# A minibinder for a Sulfolobaceae PIN domain protein

Our target is a PIN domain-containing protein from Sulfolobaceae.

Target sequence: MIVDTGVLIEYINEAGKYHEKVRKLIESSTSLFVTPITLSEVLYVSYRVYREAGLNDANDYAKEFVEWLSSKLKVTEINHEIVIKAGEIKKKYGIALPDCYVIATADYLKDKALFKKEKEIIQAPDRIRKELGDIITFIDEI

Starting binder: RRKELTEQILISKEYGKRYADDPELKAKQADFANAALEYIVEAPDDGDDESDDPDINQLWDDAQTAFAAFMVVAERLAARDQ

The predicted pose of the binder on its target:
């Protein structure tokens, strides 16, 4: 599965509803993939989480988390086919470009794109949800 | 807004440690942690006041509602221990 930022952030959201499921998922032997773009997004989101938790040196904690994720997950390569597909998804459905790369990478690898909740991508019309539903899965479905 | 949220997060952690075995408190703590995370992800870094974006203000209100619900349970537990 290719995992998005919202899923990975739950690893550091220790009191959160999804924390234990995400912890077990990342710490298992299951092959999880992450795009380089998603890792950059995790850096600045985790920085915010650590800062709001009152930690000094929040950026250092965020860098350490991204480095640890890079050691636990398979970081995908971005090739020309994935670039074109991500752009086509953006054009057709209008979802955020990092999510387009998650979906395009999942399609390329013949795997699933794992998101935290439908809200992150549910803004697409019902037809578009139907067309992408075979690639996309959510943390509550697994 | 951010200073308030940081204080609320720290309060939630302290009560969560103190009453770690209470399932109602843990459920309300999770609701607050989820709502706070939604605000943290979406809010602009330079926005410590009310936003012009009604969606951001809704995320703030949701986090405040969840914290208030958490505090009802936390204060009830603290009063029981008196």
């Amino acid at each position: 599965m290719i995992v998005d930022t919202g899923v990975l952030i739950e690893y550091i959201n220790e009191a959160g509803k999804y924390h234990e499921k995400v912890r077990k998922l990342i710490e298992s032997s299951t092959s999880l993939f992450v795009t380089p773009i998603t890792l950059s997004e995790v850096l600045y989101v985790s920085y915010r989480v650590y800062r709001e938790a009152g930690l000094n040196d929040a950026n250092d904690y965020a860098k350490e988390f991204v480095e640890w994720l890079s050691s636990k997950l398979k970081v995908t390569e971005i090739n020309h086919e994935i670039v074109i597909k991500a752009g086509e998804i953006k054009k057709k459905y209008g979802i955020a470009l990092p999510d387009c790369y998650v979906i395009a990478t999942a399609d390329y690898l013949k795997d699933k794109a794992l998101f935290k909740k439908e809200k992150e991508i549910i803004q697409a019309p019902d037809r578009i949800r139907k067309e992408l539903g075979d690639i996309i899965t959510f943390i509550d479905e697994i | 807004r951010r200073k308030e949220l940081t204080e609320q997060i720290l309060i939630s952690k302290e009560y969560g440690k103190r009453y770690a075995d209470d399932p109602e408190l843990k459920a309300k703590q999770a609701d607050f942690a989820n709502a706070a995370l939604e605000y943290i992800v979406e809010a602009p870094d330079d926005g410590d006041d009310e936003s012009d974006d009604p969606d951001i203000n809704q995320l703030w209100d949701d986090a405040q509602t969840a914290f208030a619900a958490f505090m009802v349970v936390a204060e009830r537990l603290a009063a029981r221990d008196q």

Every structure we discuss, and every gain, loss or tie, is a computational estimate rather than a measurement.

## Along the binder's second helix

We begin with V41P. The binder's Val41, in helix 2, hydrogen-bonds through its backbone to the target's Arg48. Modelled with the target, this candidate seems a far weaker binder, so our starting sequence remains the working design. No reliable pose emerges. Proline lacks a backbone NH and may distort this end of the helix.

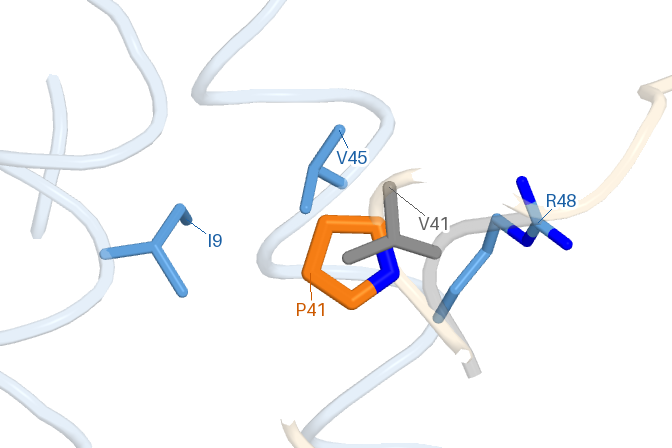
V41P near the target's Ile9, Val45 and Arg48, with the old side chain gray, the new one orange and target residues blue. Dashes in these pictures mark polar contacts in a single prediction; some don't hold up in repeat predictions, and the text doesn't count them.

Now take N34A, where the binder's Asn34 hydrogen-bonds to the backbone of the target's Lys17. Binding-wise, the prediction is badly impaired, and we drop the swap. The binder's placement becomes uncertain, plausibly because alanine's methyl group cannot supply that bond.

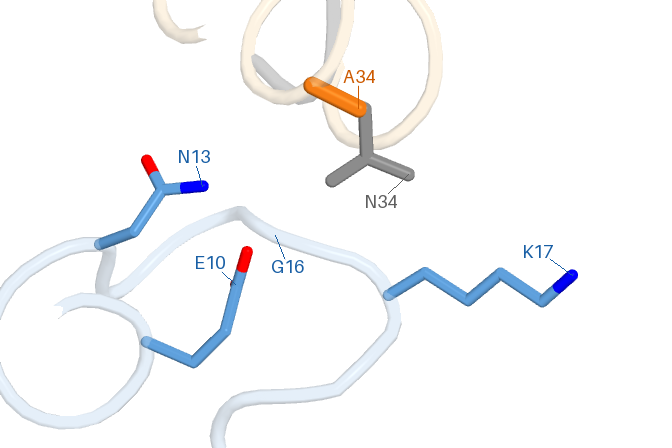
N34A, laid onto the earlier design's pose, with the target's Glu10, Asn13, Gly16 and Lys17.

## Along the first helix

R2Y takes us to helix 1. The binder's Arg2 lies against the target's Glu52 and forms a salt bridge with it, despite the like-charged target Arg51 nearby. What happens to predicted binding? It goes down, so we keep arginine. There is no dependable pose to inspect, but losing the charge pair is a likely cause.

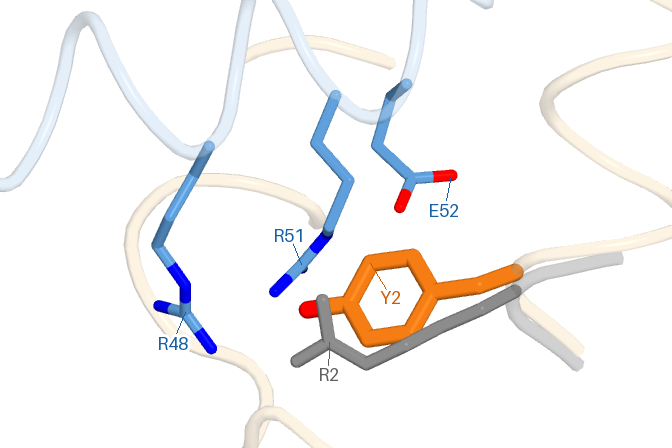
R2Y with the target's Arg48, Arg51 and Glu52.

E14K reverses a charge on the same helix, where the binder's Glu14 makes no lasting contact with the target. With it in place, computed binding stays level, and we leave it aside. Lysine finds no regular partner either, which probably explains the indifference.

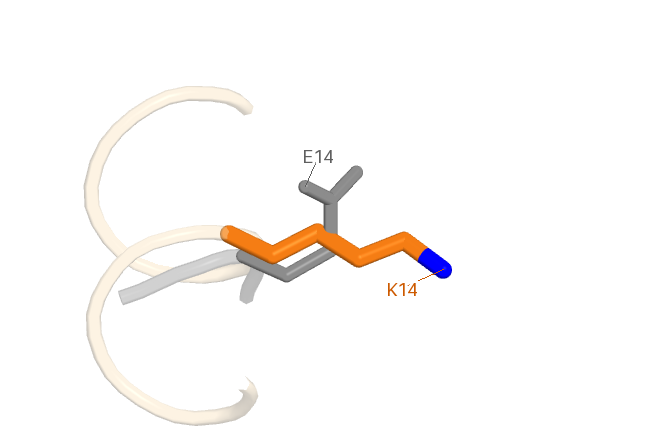
E14K, with no target residue close enough to draw.

R2N returns to the binder's Arg2 and its salt bridge with the target's Glu52. The predicted affinity falls, and arginine stays. Asparagine still touches Glu52 but has no charge to offer. Together with the tyrosine result, this suggests that the positive charge matters.

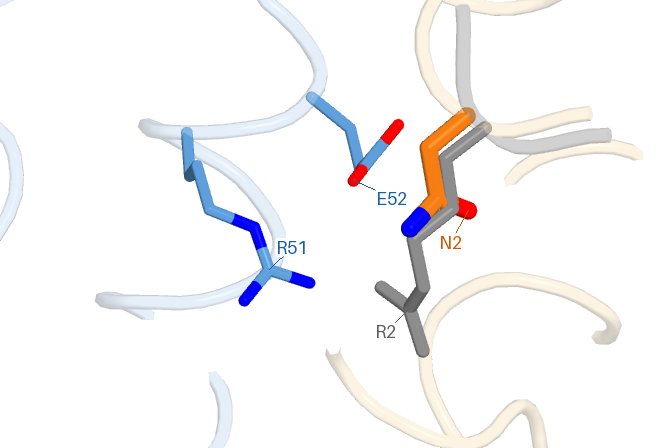
R2N beside the target's Arg51 and Glu52.

## Facing the target's Ala15

Consider A33T. The binder's Ala33, in helix 2, rests against Ala15 in a target loop. In the model, this candidate looks like a much weaker binder, and we discard it. It yields no trustworthy pose. Perhaps the fit is too close for a branched side chain, and threonine also suits helices less well than alanine.

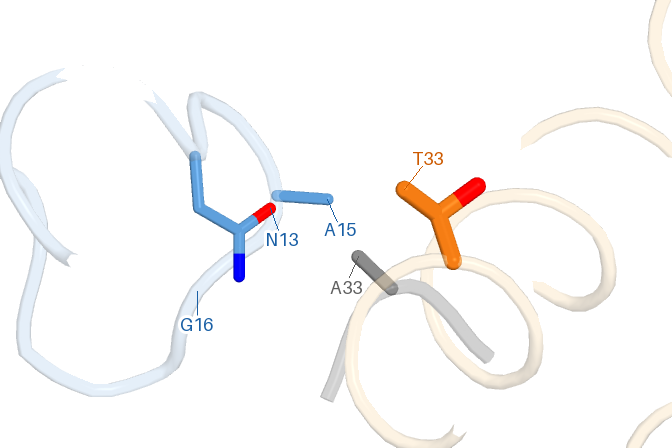
A33T with the target's Asn13, Ala15 and Gly16.

One turn earlier comes Q29H, where the binder's Gln29 also leans on the target's Ala15. Predicted binding is improved, and this candidate becomes the working design. Histidine touches the same residue, so the contacts alone don't explain the gain. Its flat ring may simply cover the alanine's methyl group better.

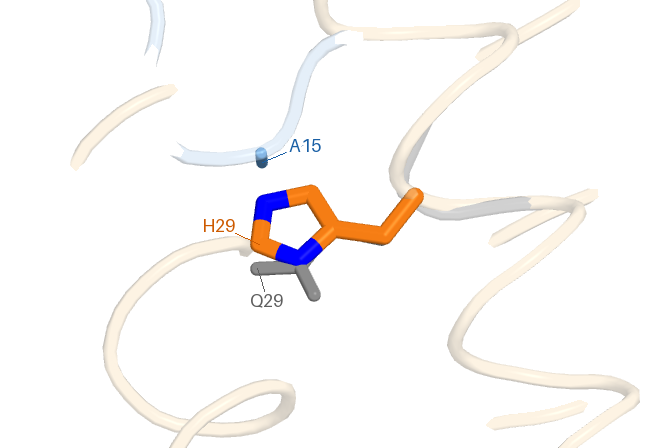
Q29H next to the target's Ala15.

## Around the target's Arg48-to-Ala53 stretch, and back to Ala15

T6S/P44K changes two places. In helix 1, the binder's Thr6 nestles against the target's Glu52 and hydrogen-bonds to its backbone. In the loop after helix 2, Pro44 only grazes the target's Arg48. Computed binding stays put, so neither swap is kept.

Ser6 retains the backbone bond and also bonds to Glu52's side chain, while Lys44 settles against Arg48. However, Arg48 loses its hydrogen bonds to the backbones of binder Ile40 and Ala43, and its salt bridge to binder Asp45. Gains and losses may cancel.

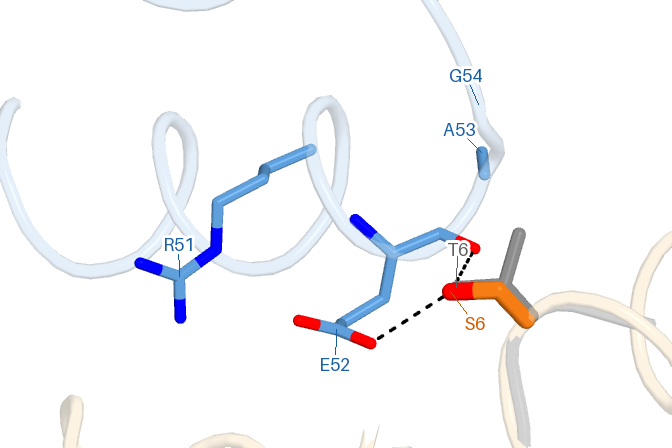
T6S with the target's Arg51, Glu52, Ala53 and Gly54.

Next is L10P, in helix 1, where the binder's Leu10 just brushes the target's Ala53. With proline in place, modelled binding holds level, and the working design stands. Pro10 and binder Ile9 now both meet Ala53. Binder Thr6 bonds to the backbone of target Glu52 through its own backbone instead of its side chain, and binder Val41 loses its bond to target Arg48. This looks like a rearrangement with no net benefit.

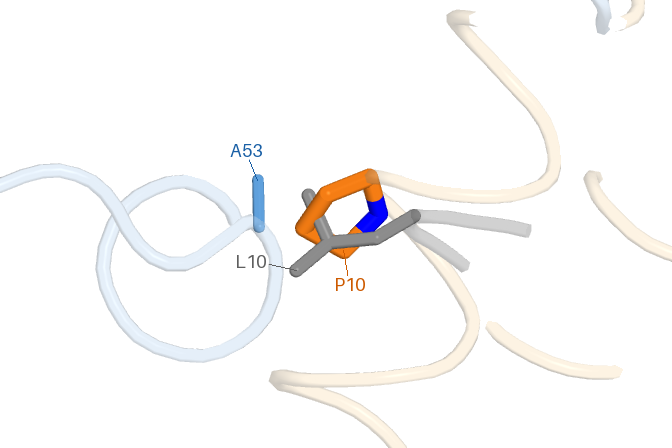
L10P beside the target's Ala53.

H29V revisits the binder's His29, which lies against the target's Ala15. The expected affinity falls sharply, so we retain histidine. Valine hardly reaches Ala15. It is shorter than either glutamine or histidine, so the position seems to need reach.

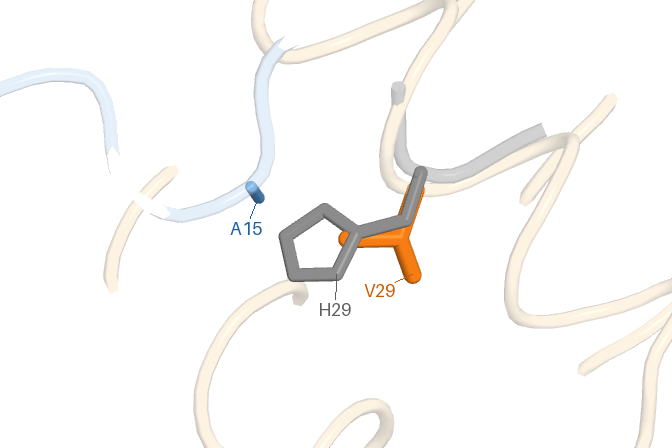
H29V and the target's Ala15.

Now R2N/D45Y. The binder's Arg2 touches the target's Arg51 and pairs with Glu52, while Asp45, in the binder's loop, forms salt bridges with target Arg48 and Arg51. The modelled candidate appears to be a weaker binder, and we pass it over.

Asn2 merely touches Glu52, Tyr45 lies against target Tyr47 and Arg48, and binder Ile9 picks up target Ala53. R2N was already unfavorable alone, so we cannot pin the decline on tyrosine.

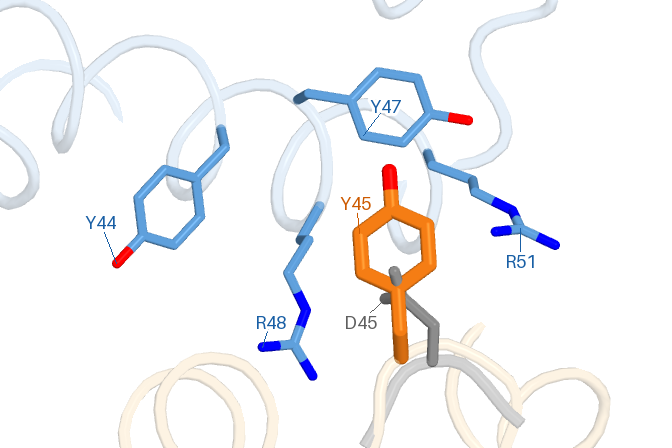
D45Y among the target's Tyr44, Tyr47, Arg48 and Arg51.

D45I changes only the binder's Asp45, the partner of the target's Arg48 and Arg51. As for binding, the prediction is essentially unchanged, and we stay with aspartate. Isoleucine contacts target Tyr47 and hydrogen-bonds through its backbone to Arg51, while the neighboring binder Asp46 takes up a salt bridge with Arg51. The loop apparently compensates.

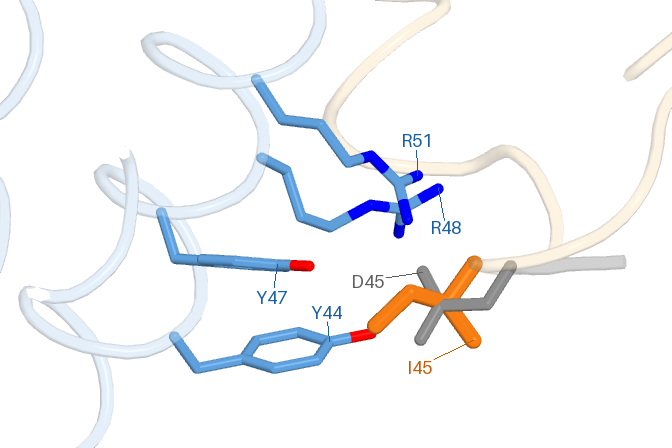
D45I with the target's Tyr44, Tyr47, Arg48 and Arg51.

In the same loop we have A43S. The binder's Ala43 hydrogen-bonds through its backbone to the target's Arg48. What does predicted binding do? It stays about the same, and the swap is not adopted. Serine preserves that bond and adds one from its hydroxyl, which may be worth little more than a bond to water.

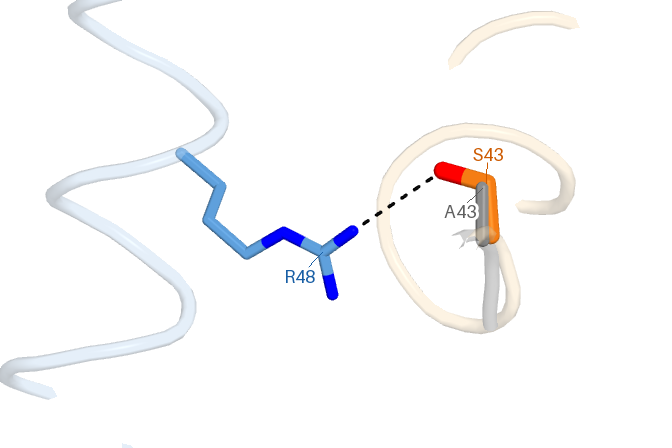
A43S beside the target's Arg48.

## Helix 2 against the target's Asn13-to-Lys17 loop

N34Y brings us back to the binder's Asn34 and its hydrogen bond to the backbone of target Lys17. With tyrosine in place, computed binding drops steeply, and we set it aside. No convincing pose is found. The ring is probably too large to fit while making that bond, so both a smaller and a bulkier residue have fared poorly here.

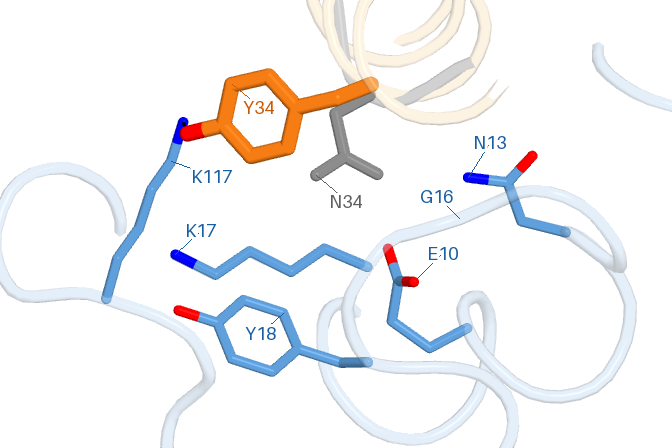
N34Y with the target's Glu10, Asn13, Gly16, Lys17, Tyr18 and Lys117.

K13E/L37F involves both helices. The binder's Lys13 makes only glancing contact with the target's Ala53, while Leu37 sits against target Ile9 and Asn13. Predicted affinity falls a long way, and neither swap goes forward.

Glu13 has no stable partner. Phe37 keeps leucine's contacts and extends to target Ile12 and Val49. But binder His29 and Ala33 come away from target Ala15, and binder Asn34 leaves the Lys17 backbone for target Asn13 and Ala15. Binder Glu38 also approaches the like-charged target Glu10. The larger ring may lever helix 2 out of position, though we cannot separate the two swaps.

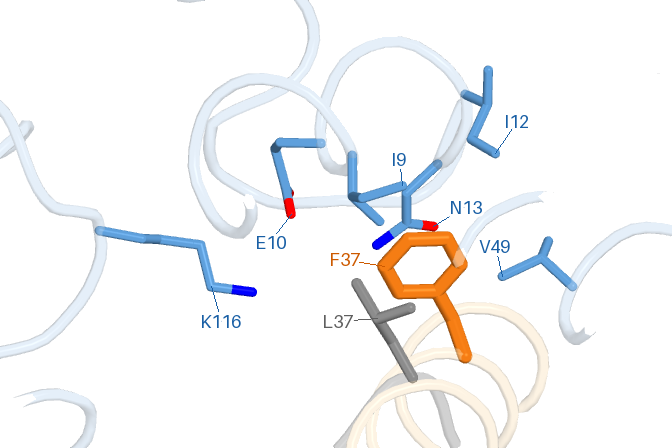
L37F among the target's Ile9, Glu10, Ile12, Asn13, Val49 and Lys116.

Take E14K/N34D. The binder's Glu14 has no consistent target contact, and Asn34 bonds to the backbone of target Lys17. This candidate, as modelled, seems a stronger binder, and it becomes the working design with both swaps.

Lys14 still has no steady partner. Asp34 keeps the Lys17 bond, hydrogen-bonds to target Asn13 and tucks against Gly16, despite the nearby negative charge of target Glu10. Binder Ala30 now meets Gly16 too, and binder Ile9 meets target Ala53. E14K alone made little difference earlier, which points toward aspartate, an asparagine-sized residue well suited to accepting hydrogen bonds. Still, we have not seen N34D by itself.

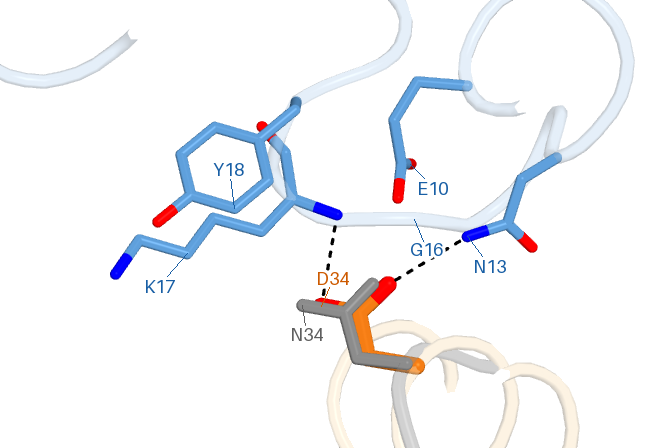
N34D with the target's Glu10, Asn13, Gly16, Lys17 and Tyr18.

Now A33Y/D45H. The binder's Ala33 rests on the target's Ala15, and Asp45 pairs with target Arg48 and Arg51. In binding terms, the prediction is severely impaired, so the working design stands. The complex has no reliable pose. Crowding at position 33 would agree with the threonine result, but histidine also removes the aspartate's charge, and either swap could contribute.

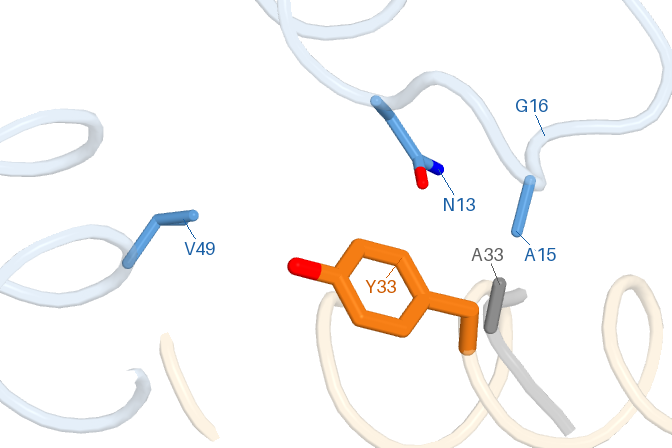
A33Y with the target's Asn13, Ala15, Gly16 and Val49.

## The interface as a whole

Our best design carries E14K/Q29H/N34D. It is predicted to bind far better than the starting sequence, with a confidently modelled interface.

Final binder: RRKELTEQILISKKYGKRYADDPELKAKHADFADAALEYIVEAPDDGDDESDDPDINQLWDDAQTAFAAFMVVAERLAARDQ

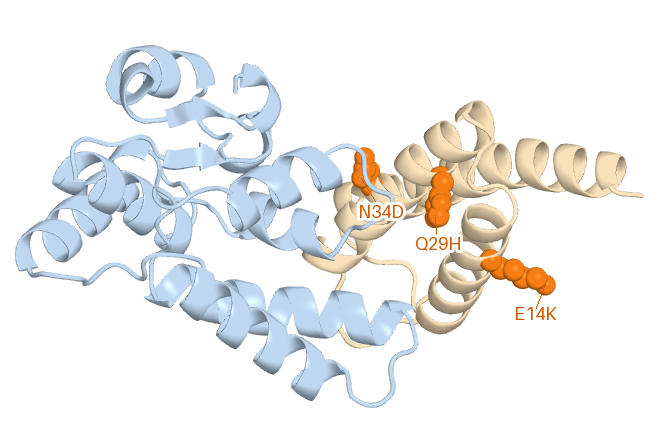
The final complex, with the target pale blue, the binder pale orange and the side chains that differ from the start as orange spheres.

So what does this target want? The predictions favor a close fit between helix 2 and the target's Asn13-to-Lys17 loop. That means histidine's reach at binder position 29, a small alanine at 33, and a compact hydrogen-bond acceptor at 34, with aspartate in the best design. On helix 1, they favor a positive arginine at 2 facing target Glu52, supported by a hydroxyl side chain at 6.

The best model also uses the binder's hydrophobic Ile9, Leu37 and Ile40 for packing, and its Glu38 to pair with target Lys116 and Lys117, though none of these was varied alone. Backbone groups at binder positions 40, 41 and 43 hold target Arg48. Positions 10, 14 and 43 to 45 tolerate some swaps without a clear predicted gain.

The predictions argue against proline at 41, valine at 29, enlarging 33, alanine or tyrosine at 34, and removing the charge at 2. Extra bulk at 37 also deserves caution, although we saw it only alongside another swap.